The target was the putative HTH-type transcriptional regulator YybR, from bacteria.

Target sequence: MNLPTDQCDRNDVYAAMCPCRDMLDLLANKWSALAIGALEDGPLRNGELRRHLEGITPKVLSQTLKRLEDHDLLTRTVYPEVPARVEYELTDLGRSAAIPLAQLRDWVEDNVTAPA

Starting binder sequence: SEEEDEEIIEANVREILENLDDEETIFELFMILAKNLGRRVSRERIREMARELARYRQRVEGAKGAEEVLMEKIRELGRRILAQ

In silico complex, binder last:
């Protein structure tokens, strides 16, 4: 059956031109997946995220957070307090993505031999 | 007071320092700082300050004592807002 569209009407990760590949590429990134996981329990500040994601550099964290924000997986909020406070929080879309990512995290933790 | 203004600047130094790799966040933090200092500074001027800090950060990246130099730069920019 021929579909009546000249673009991807349904998402197909095996189609090279499907936009869902951009989302898959983002979520396959280690730091993106870990950042989403860290945010599962509520909003965090940049420093809290950096400390949670051991080994990340400040530059890579900033790049990761910007990509996640650009894809509507989290929001950045600046609270006009003294001192000002910047928080990152998952959107509803981000929380929905966290579910399969938590399953991946659990599989990795269960299937990698821990060093002695 | 002058003492209160310096305390407001100092209170924000750490938060600005933690967000140095995000120029848009720096811009927003400086807008809030100006508001908290009771100063009206154009968005254009604040944007220029945010760019200045971001470029300064790039120049000092990796240098010994970079964090201390960056904190002092942030204080300098905060005092520039006070001079408005």
């Amino acid at each position: 059956m021929n579909l009546p569209t000249d673009q991807c009407d349904r998402n197909d990760v095996y189609a090279a031109m499907c936009p869902c590949r951009d989302m898959l590429d983002l979520l396959a990134n280690k730091w993106s997946a870990l950042a989403i996981g860290a945010l599962e329990d509520g909003p965090l500040r940049n420093g809290e995220l950096r400390r949670h994601l051991e080994g990340i550099t400040p530059k890579v964290l900033s790049q990761t957070l910007k990509r996640l924000e650009d894809h509507d997986l989290l929001t950045r909020t600046v609270y006009p307090e003294v001192p000002a406070r910047v928080e990152y929080e998952l959107t509803d879309l981000g929380r929905s993505a966290a579910i399969p990512l938590a399953q991946l995290r659990d599989w990795v933790e269960d299937n990698v031999t821990a060093p002695a | 007071s002058e003492e209160e203004d310096e305390e407001i600047i100092e209170a924000n130094v750490r938060e600005i320092l933690e967000n140095l790799d995000d120029e848009e966040t720096i811009f927003e933090l400086f807008m809030i700082l100006a508001k908290n200092l009771g100063r009206r500074v154009s968005r254009e001027r604040i944007r220029e300050m945010a760019r200045e800090l971001a470029r300064y950060r790039q120049r000092v990246e990796g240098a010994k004592g970079a964090e201390e130099v960056l904190m002092e730069k942030i204080r300098e920019l905060g005092r520039r807002i006070l001079a408005q």

All structures and binding outcomes described here were predicted by computer, and none was measured.

The main point about E28→Y, in the binder's second helix, was that it weakened the predicted interaction with the target. The glutamate had formed a salt bridge with target R76 and rested against V78. The variant could not be placed reliably on the target, but a bulky, neutral ring would presumably be a poor substitute for an acid beside an arginine. The starting design remained the running best.

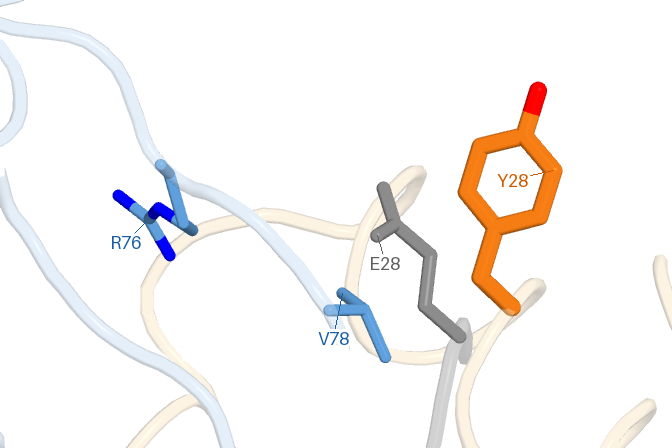
E28→Y beside target R76 and V78, with the old side chain in gray, the new one in orange and target residues in blue. In every panel, a dashed line is a polar contact in that particular model; the discussion ignores those that don't recur across predictions.

With I8→F/L29→Y, binding was expected to fall sharply relative to the running best. Binder I8, in the first helix, had lain against target V82, and L29, in the second, against V86. No dependable complex emerged. Aromatic rings may have been too large for these small hydrophobic contacts, although the two mutations could not be judged separately.

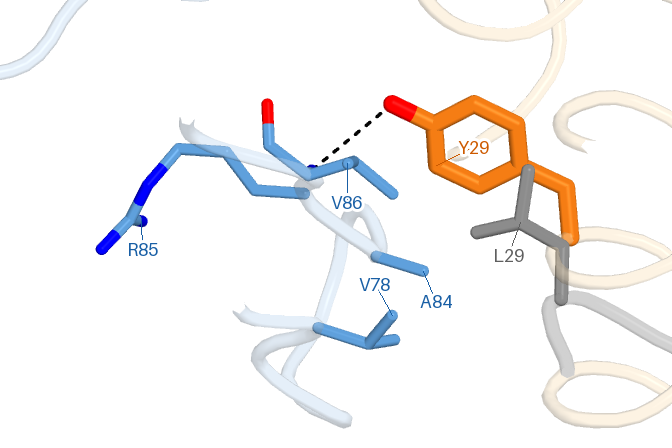
L29→Y with target V78, A84, R85 and V86.

Compared with the running best, N19→D was predicted to bind worse. This asparagine in the binder's first helix had only grazed target N46, V86 and Y88, and the variant's position was uncertain, so the contacts offered little explanation. Placing a charge at a partly sheltered edge of the interface may have been costly.

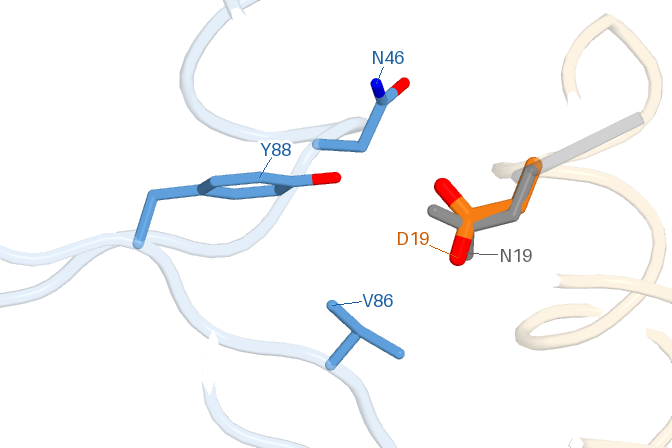
N19→D with target N46, V86 and Y88.

A11→S, also in the first helix, left the binder's predicted affinity about the same. Serine sat against target P83 as alanine had, suggesting that either small side chain could serve. The salt bridge from binder E18 to target R50 disappeared without evident penalty. The mutation was not kept.

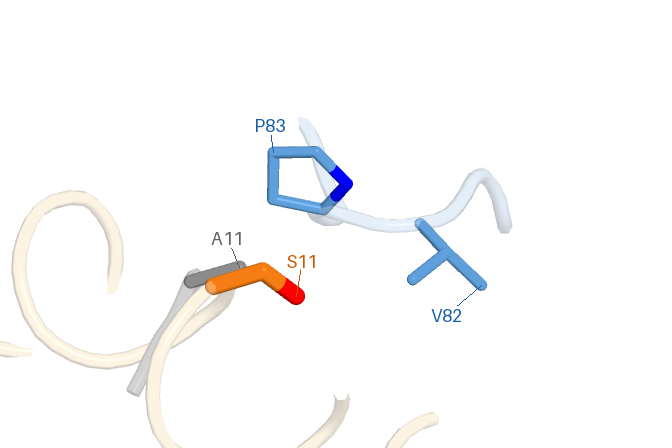
A11→S next to target V82 and P83.

The effect of E15→S/E18→K was a marked weakening of the predicted interaction. Both glutamates projected from the binder's first helix. E15 had paired with target R45, lain across A84, R85 and V86, and hydrogen-bonded to the V86 backbone, while E18 had engaged R50 and the G47 backbone. The variant had no well-defined binding position. Serine was probably too short to replace E15, and lysine would have brought a positive charge toward an arginine.

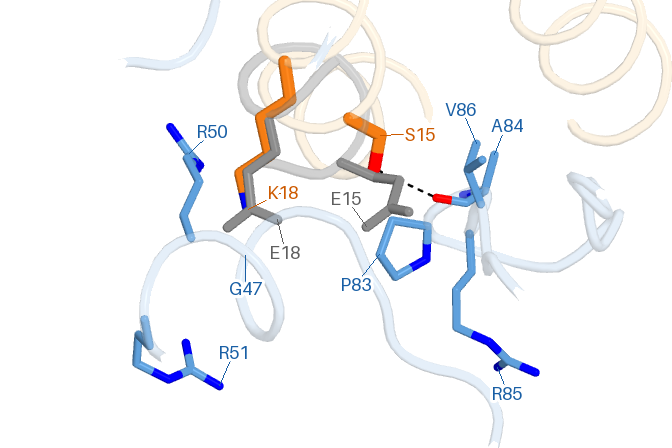
E15→S/E18→K with target G47, R50, R51 and P83 through V86.

When E18→M/D22→L was introduced, binding was expected to drop far below that of the running best. Methionine could not reproduce the salt bridge to target R50, and D22, in the loop between the binder's first two helices, had been loosely adjacent to target S62, K66, R76 and Y88. No convincing complex was obtained. Two hydrophobic residues plausibly suited this polar, basic surface less well than two acids.

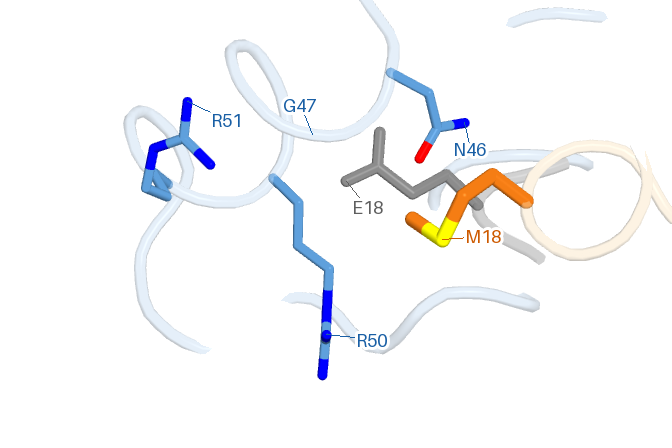
E18→M near target N46, G47, R50 and R51.

Against the running best, N36→D was predicted to bind much worse. In the binder's second helix, the asparagine had hydrogen-bonded to the backbone of target E81 and touched V82. Although the variant could not be positioned with confidence, the chemistry suggested a cause: aspartate has nearly the same shape, but lacks the amide's hydrogen-bond donor and would put a negative charge near a glutamate.

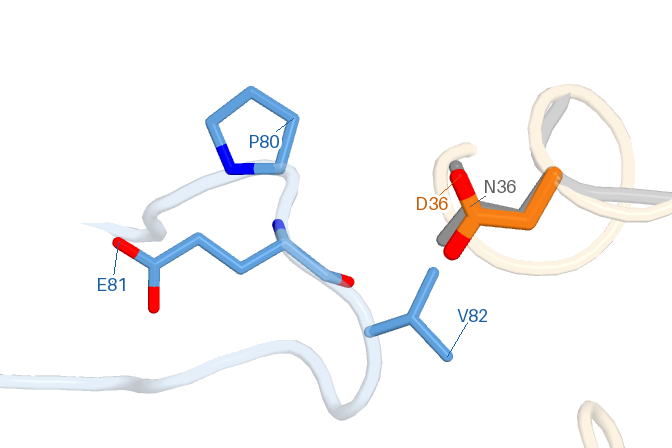
N36→D near target P80, E81 and V82, with the variant superimposed on the earlier design's pose.

E24→R, in the second helix, made the binder a better predicted partner for the target. The glutamate had scarcely reached target R76, whereas the arginine lay against it, despite their like charges, and formed a salt bridge with E69. The gain may have come from that pairing or simply from removing an acid near E69. Binder E18 lost its bridge to target R50, and E28 its contact with V78. This variant became the running best.

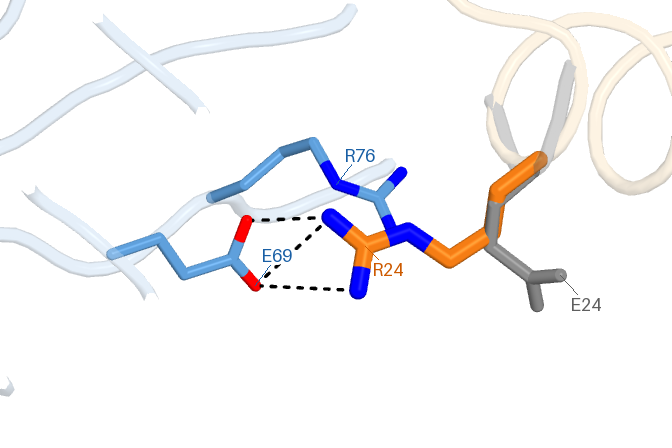
E24→R with target E69 and R76.

The notable feature of N36→H/Q58→E was that it strengthened the predicted interaction. In the running best, binder N36 had retained only its contact with target V82. Histidine kept this, added E81 and hydrogen-bonded to the P80 backbone. Binder position 58, in the third helix, had no consistent target contact in either form, and I8 ceased to touch target V82. The histidine's closer fit to the target loop was the likelier cause, though it was not tested alone. Both mutations were carried forward.

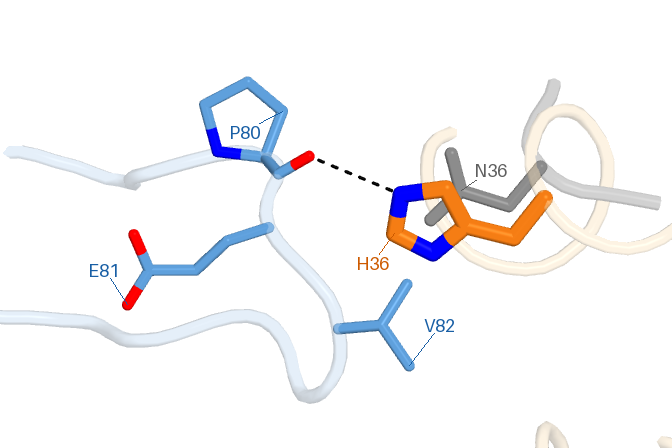
N36→H against target P80, E81 and V82.

For E18→Q/T25→L, binding was expected to decrease steeply. Binder residue 18, by then only weakly engaged, gained contact with target N46, including a hydrogen bond from its own backbone. In the second helix, leucine lay against target R76 and V86 but could not make the threonine's hydrogen bond to R76. That arginine paired with binder D22, while binder R24 lost its contacts with R76 and E69, and D21 its contact with P58. The lost hydroxyl, the lost acid or both may have been responsible.

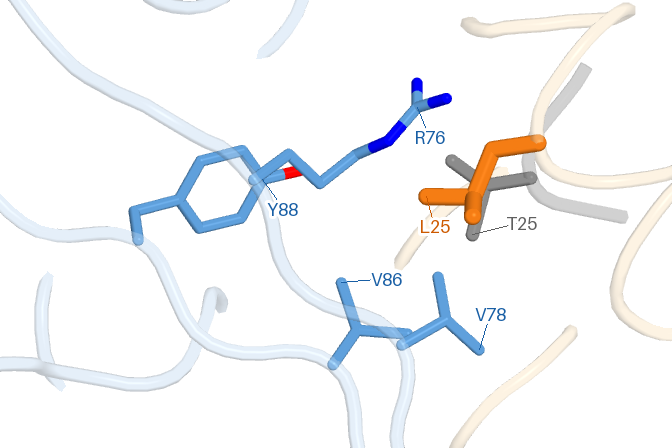
T25→L among target R76, V78, V86 and Y88.

Relative to the running best, D22→E/R24→I was predicted to bind far worse. The longer acid in the binder's loop reached target Y88 and hydrogen-bonded to it. Isoleucine, however, gave up the salt bridge to target E69 and hardly met R76. A branched hydrophobic residue may have been ill suited to these charged neighbors, or the altered loop residue may have been unfavorable despite its new bond.

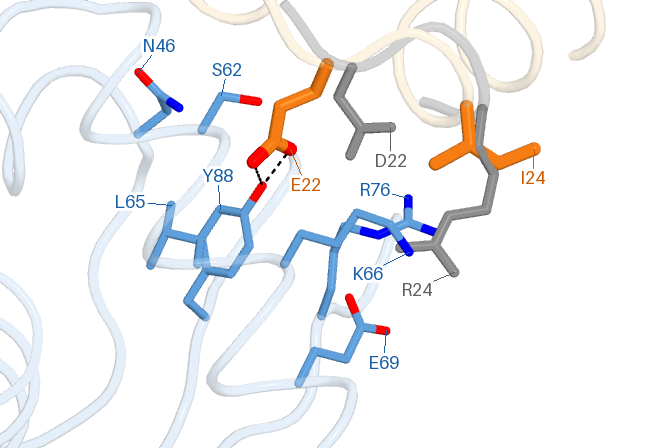
D22→E/R24→I with target residues including K66, E69, R76 and Y88.

L29→M/H36→S, both in the second helix, lowered the binder's predicted affinity. Methionine kept the contact with target V86 and added A84, and binder I8 again touched target V82. Serine, by contrast, lost the hydrogen bond to the target P80 backbone and the contact with E81, remaining only marginally near V82. Its short reach was a plausible cause, although a cost from the flexible methionine could not be excluded.

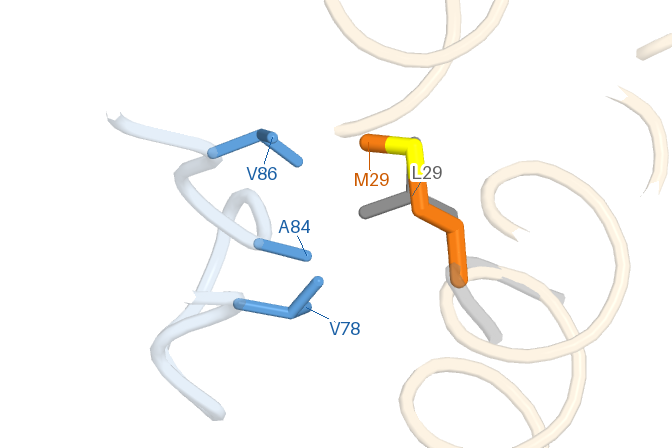
L29→M with target V78, A84 and V86.

The chief consequence of D21→A/D22→N was a much weaker predicted interaction. Binder D21 had rested on target P58 and K59, with its backbone hydrogen-bonded to S62, and alanine kept only the P58 contact. Asparagine at 22 stayed peripheral and no longer approached target R76. A new hydrogen bond from binder H36 to the target E81 backbone evidently did not compensate. The binder's loop had lost both contact area and two negative charges facing a basic surface, either of which may have mattered.

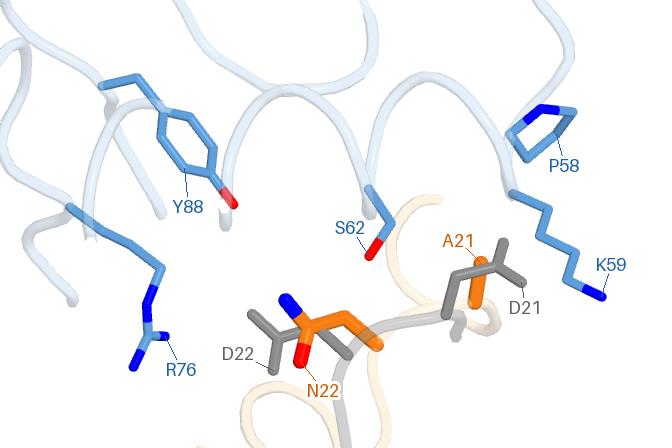
D21→A/D22→N with target P58, K59, S62, R76 and Y88.

With R24→Q, binding was expected to stay roughly level with the running best. Glutamine made no salt bridge to target E69 and only brushed R76, but it also removed a positive charge from beside target K66 and R76. These effects may have cancelled, and the earlier benefit of arginine may have owed much to the removal of glutamate. R24 was retained.

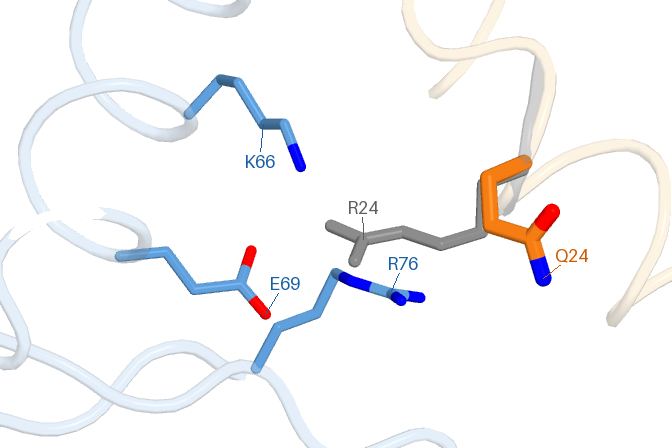
R24→Q near target K66, E69 and R76.

Set against the running best, I32→L/H36→Q was predicted to bind about equally well. In the binder's second helix, leucine preserved the contact with target P80 but lost A84. Glutamine still touched target V82 and hydrogen-bonded to the backbone of E81 instead of P80. This suggested that the target loop could accept different neutral hydrogen-bonding side chains of sufficient length. Neither mutation was adopted.

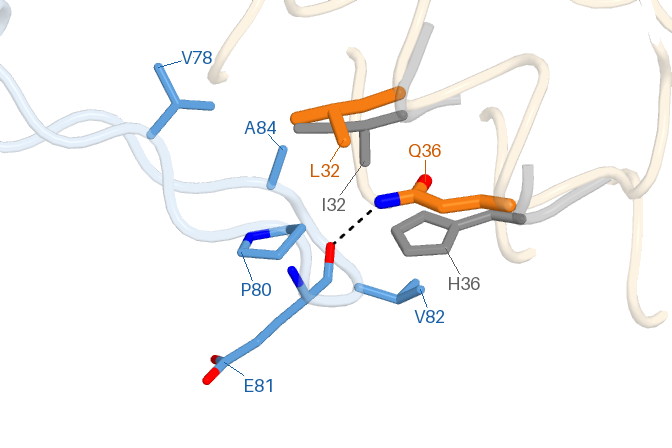
I32→L/H36→Q with target V78, P80, E81, V82 and A84.

E18→D/D21→H improved the binder's predicted affinity. Whereas binder E18 had only skirted target N46, G47 and R50, the shorter aspartate formed a salt bridge with R50, and its backbone hydrogen-bonded to N46. Histidine preserved the binder loop's contacts with target P58, K59 and S62. The restored charge pair offered the clearest explanation, but the ring may also have fitted well against the proline, and neither mutation was isolated. The variant became the running best.

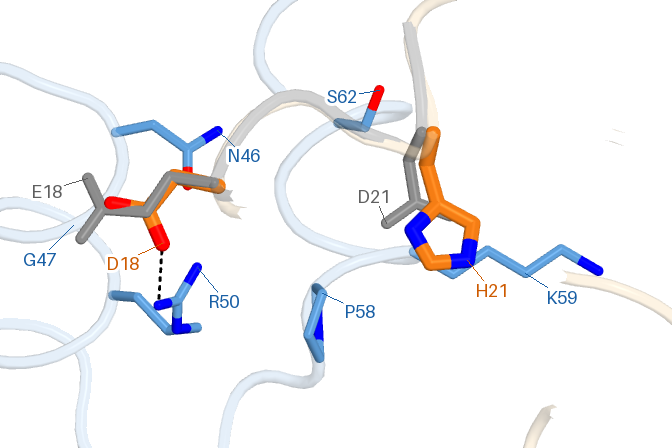
E18→D/D21→H with target N46, G47, R50, P58, K59 and S62.

What stood out about N19→D/L29→Y was that it greatly weakened the predicted interaction. Binder residue 19 remained at the margin, while tyrosine spread from target V86 onto A84 and R85. Binder E15 simultaneously lost its contacts with R85 and V86, including the hydrogen bond to the V86 backbone, as though the ring had displaced it. Since N19→D had already been unfavorable alone, the tyrosine could not be assigned the whole loss.

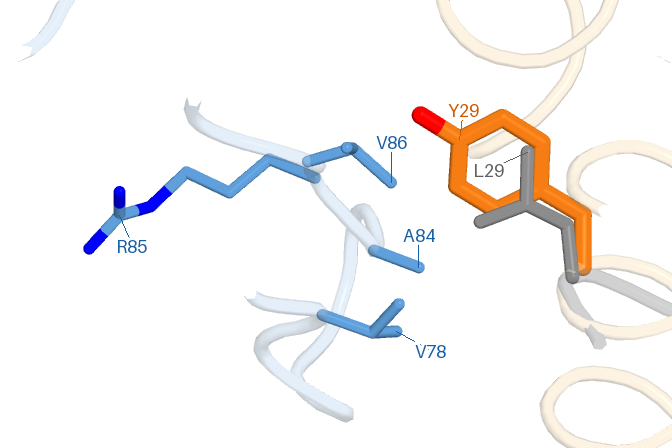
L29→Y against target V78, A84, R85 and V86.

Once N12→H/L29→Y was introduced, binding was expected to decline substantially. In the binder's first helix, histidine kept the asparagine's contact with target P83 and hydrogen bond to the A84 backbone, and additionally lay against V82 and A84. Tyrosine again covered target A84 through V86, this time hydrogen-bonding to the V86 backbone itself. Binder E15 gained target P83 but lost its hold on V86, and D18 lost its bond to target N46. The repeated disruption of E15 pointed to crowding by tyrosine, although L29→Y was never tested alone.

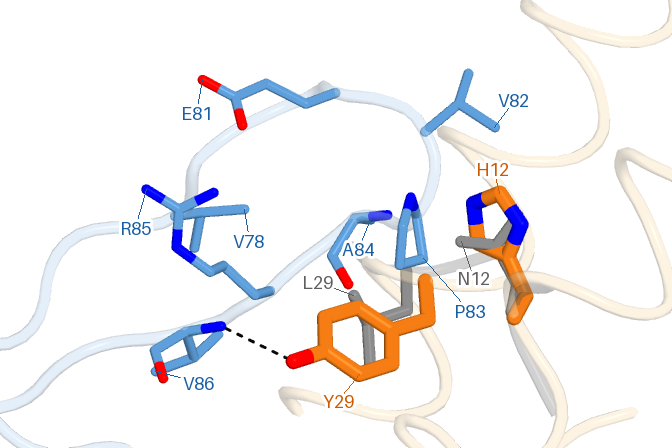
N12→H/L29→Y with target V78 and E81 through V86.

The best design overall therefore carried E18→D/D21→H/E24→R/N36→H/Q58→E. It was predicted to bind far better than the starting design, and its interface was modelled with confidence.

Final binder sequence: SEEEDEEIIEANVREILDNLHDERTIFELFMILAKHLGRRVSRERIREMARELARYRERVEGAKGAEEVLMEKIRELGRRILAQ

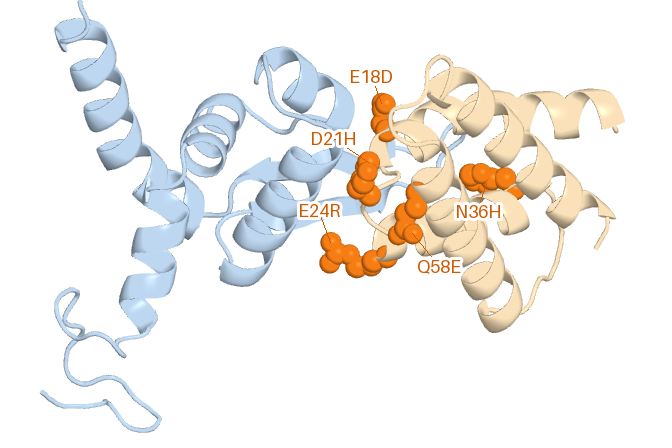
The final complex, with the target in pale blue, the binder in pale orange and side chains that differ from the start as orange spheres.

Taken together, the predictions favored a binder whose first two helices held the target segment from P80 to V86 through modest hydrophobic contacts and hydrogen bonds to its backbone. On the binder, this meant a small residue at 11, asparagine at 12, leucine at 29, isoleucine or leucine at 32, and histidine or glutamine at 36. Around these, the favored designs met the target's arginines with polar partners: E15 for R45, D18 for R50, and T25 and E28 for R76. The binder's loop fared best with histidine at 21, against target P58 and K59, and aspartate at 22. At binder position 24, near target E69, arginine and glutamine served about equally.

The predictions argued against aspartate at binder position 19 or 36 and tyrosine at 28, each unfavorable on its own. Less certainly, because the evidence came from paired mutations, they disfavored removing the acids at 15, 18 and 22, shortening the side chain at 21 or 36, placing hydrophobic residues at 24 or 25, and introducing tyrosine at 29. Added contacts appeared to be of little value when they came at the expense of the bond between binder E15 and the target's V86 backbone.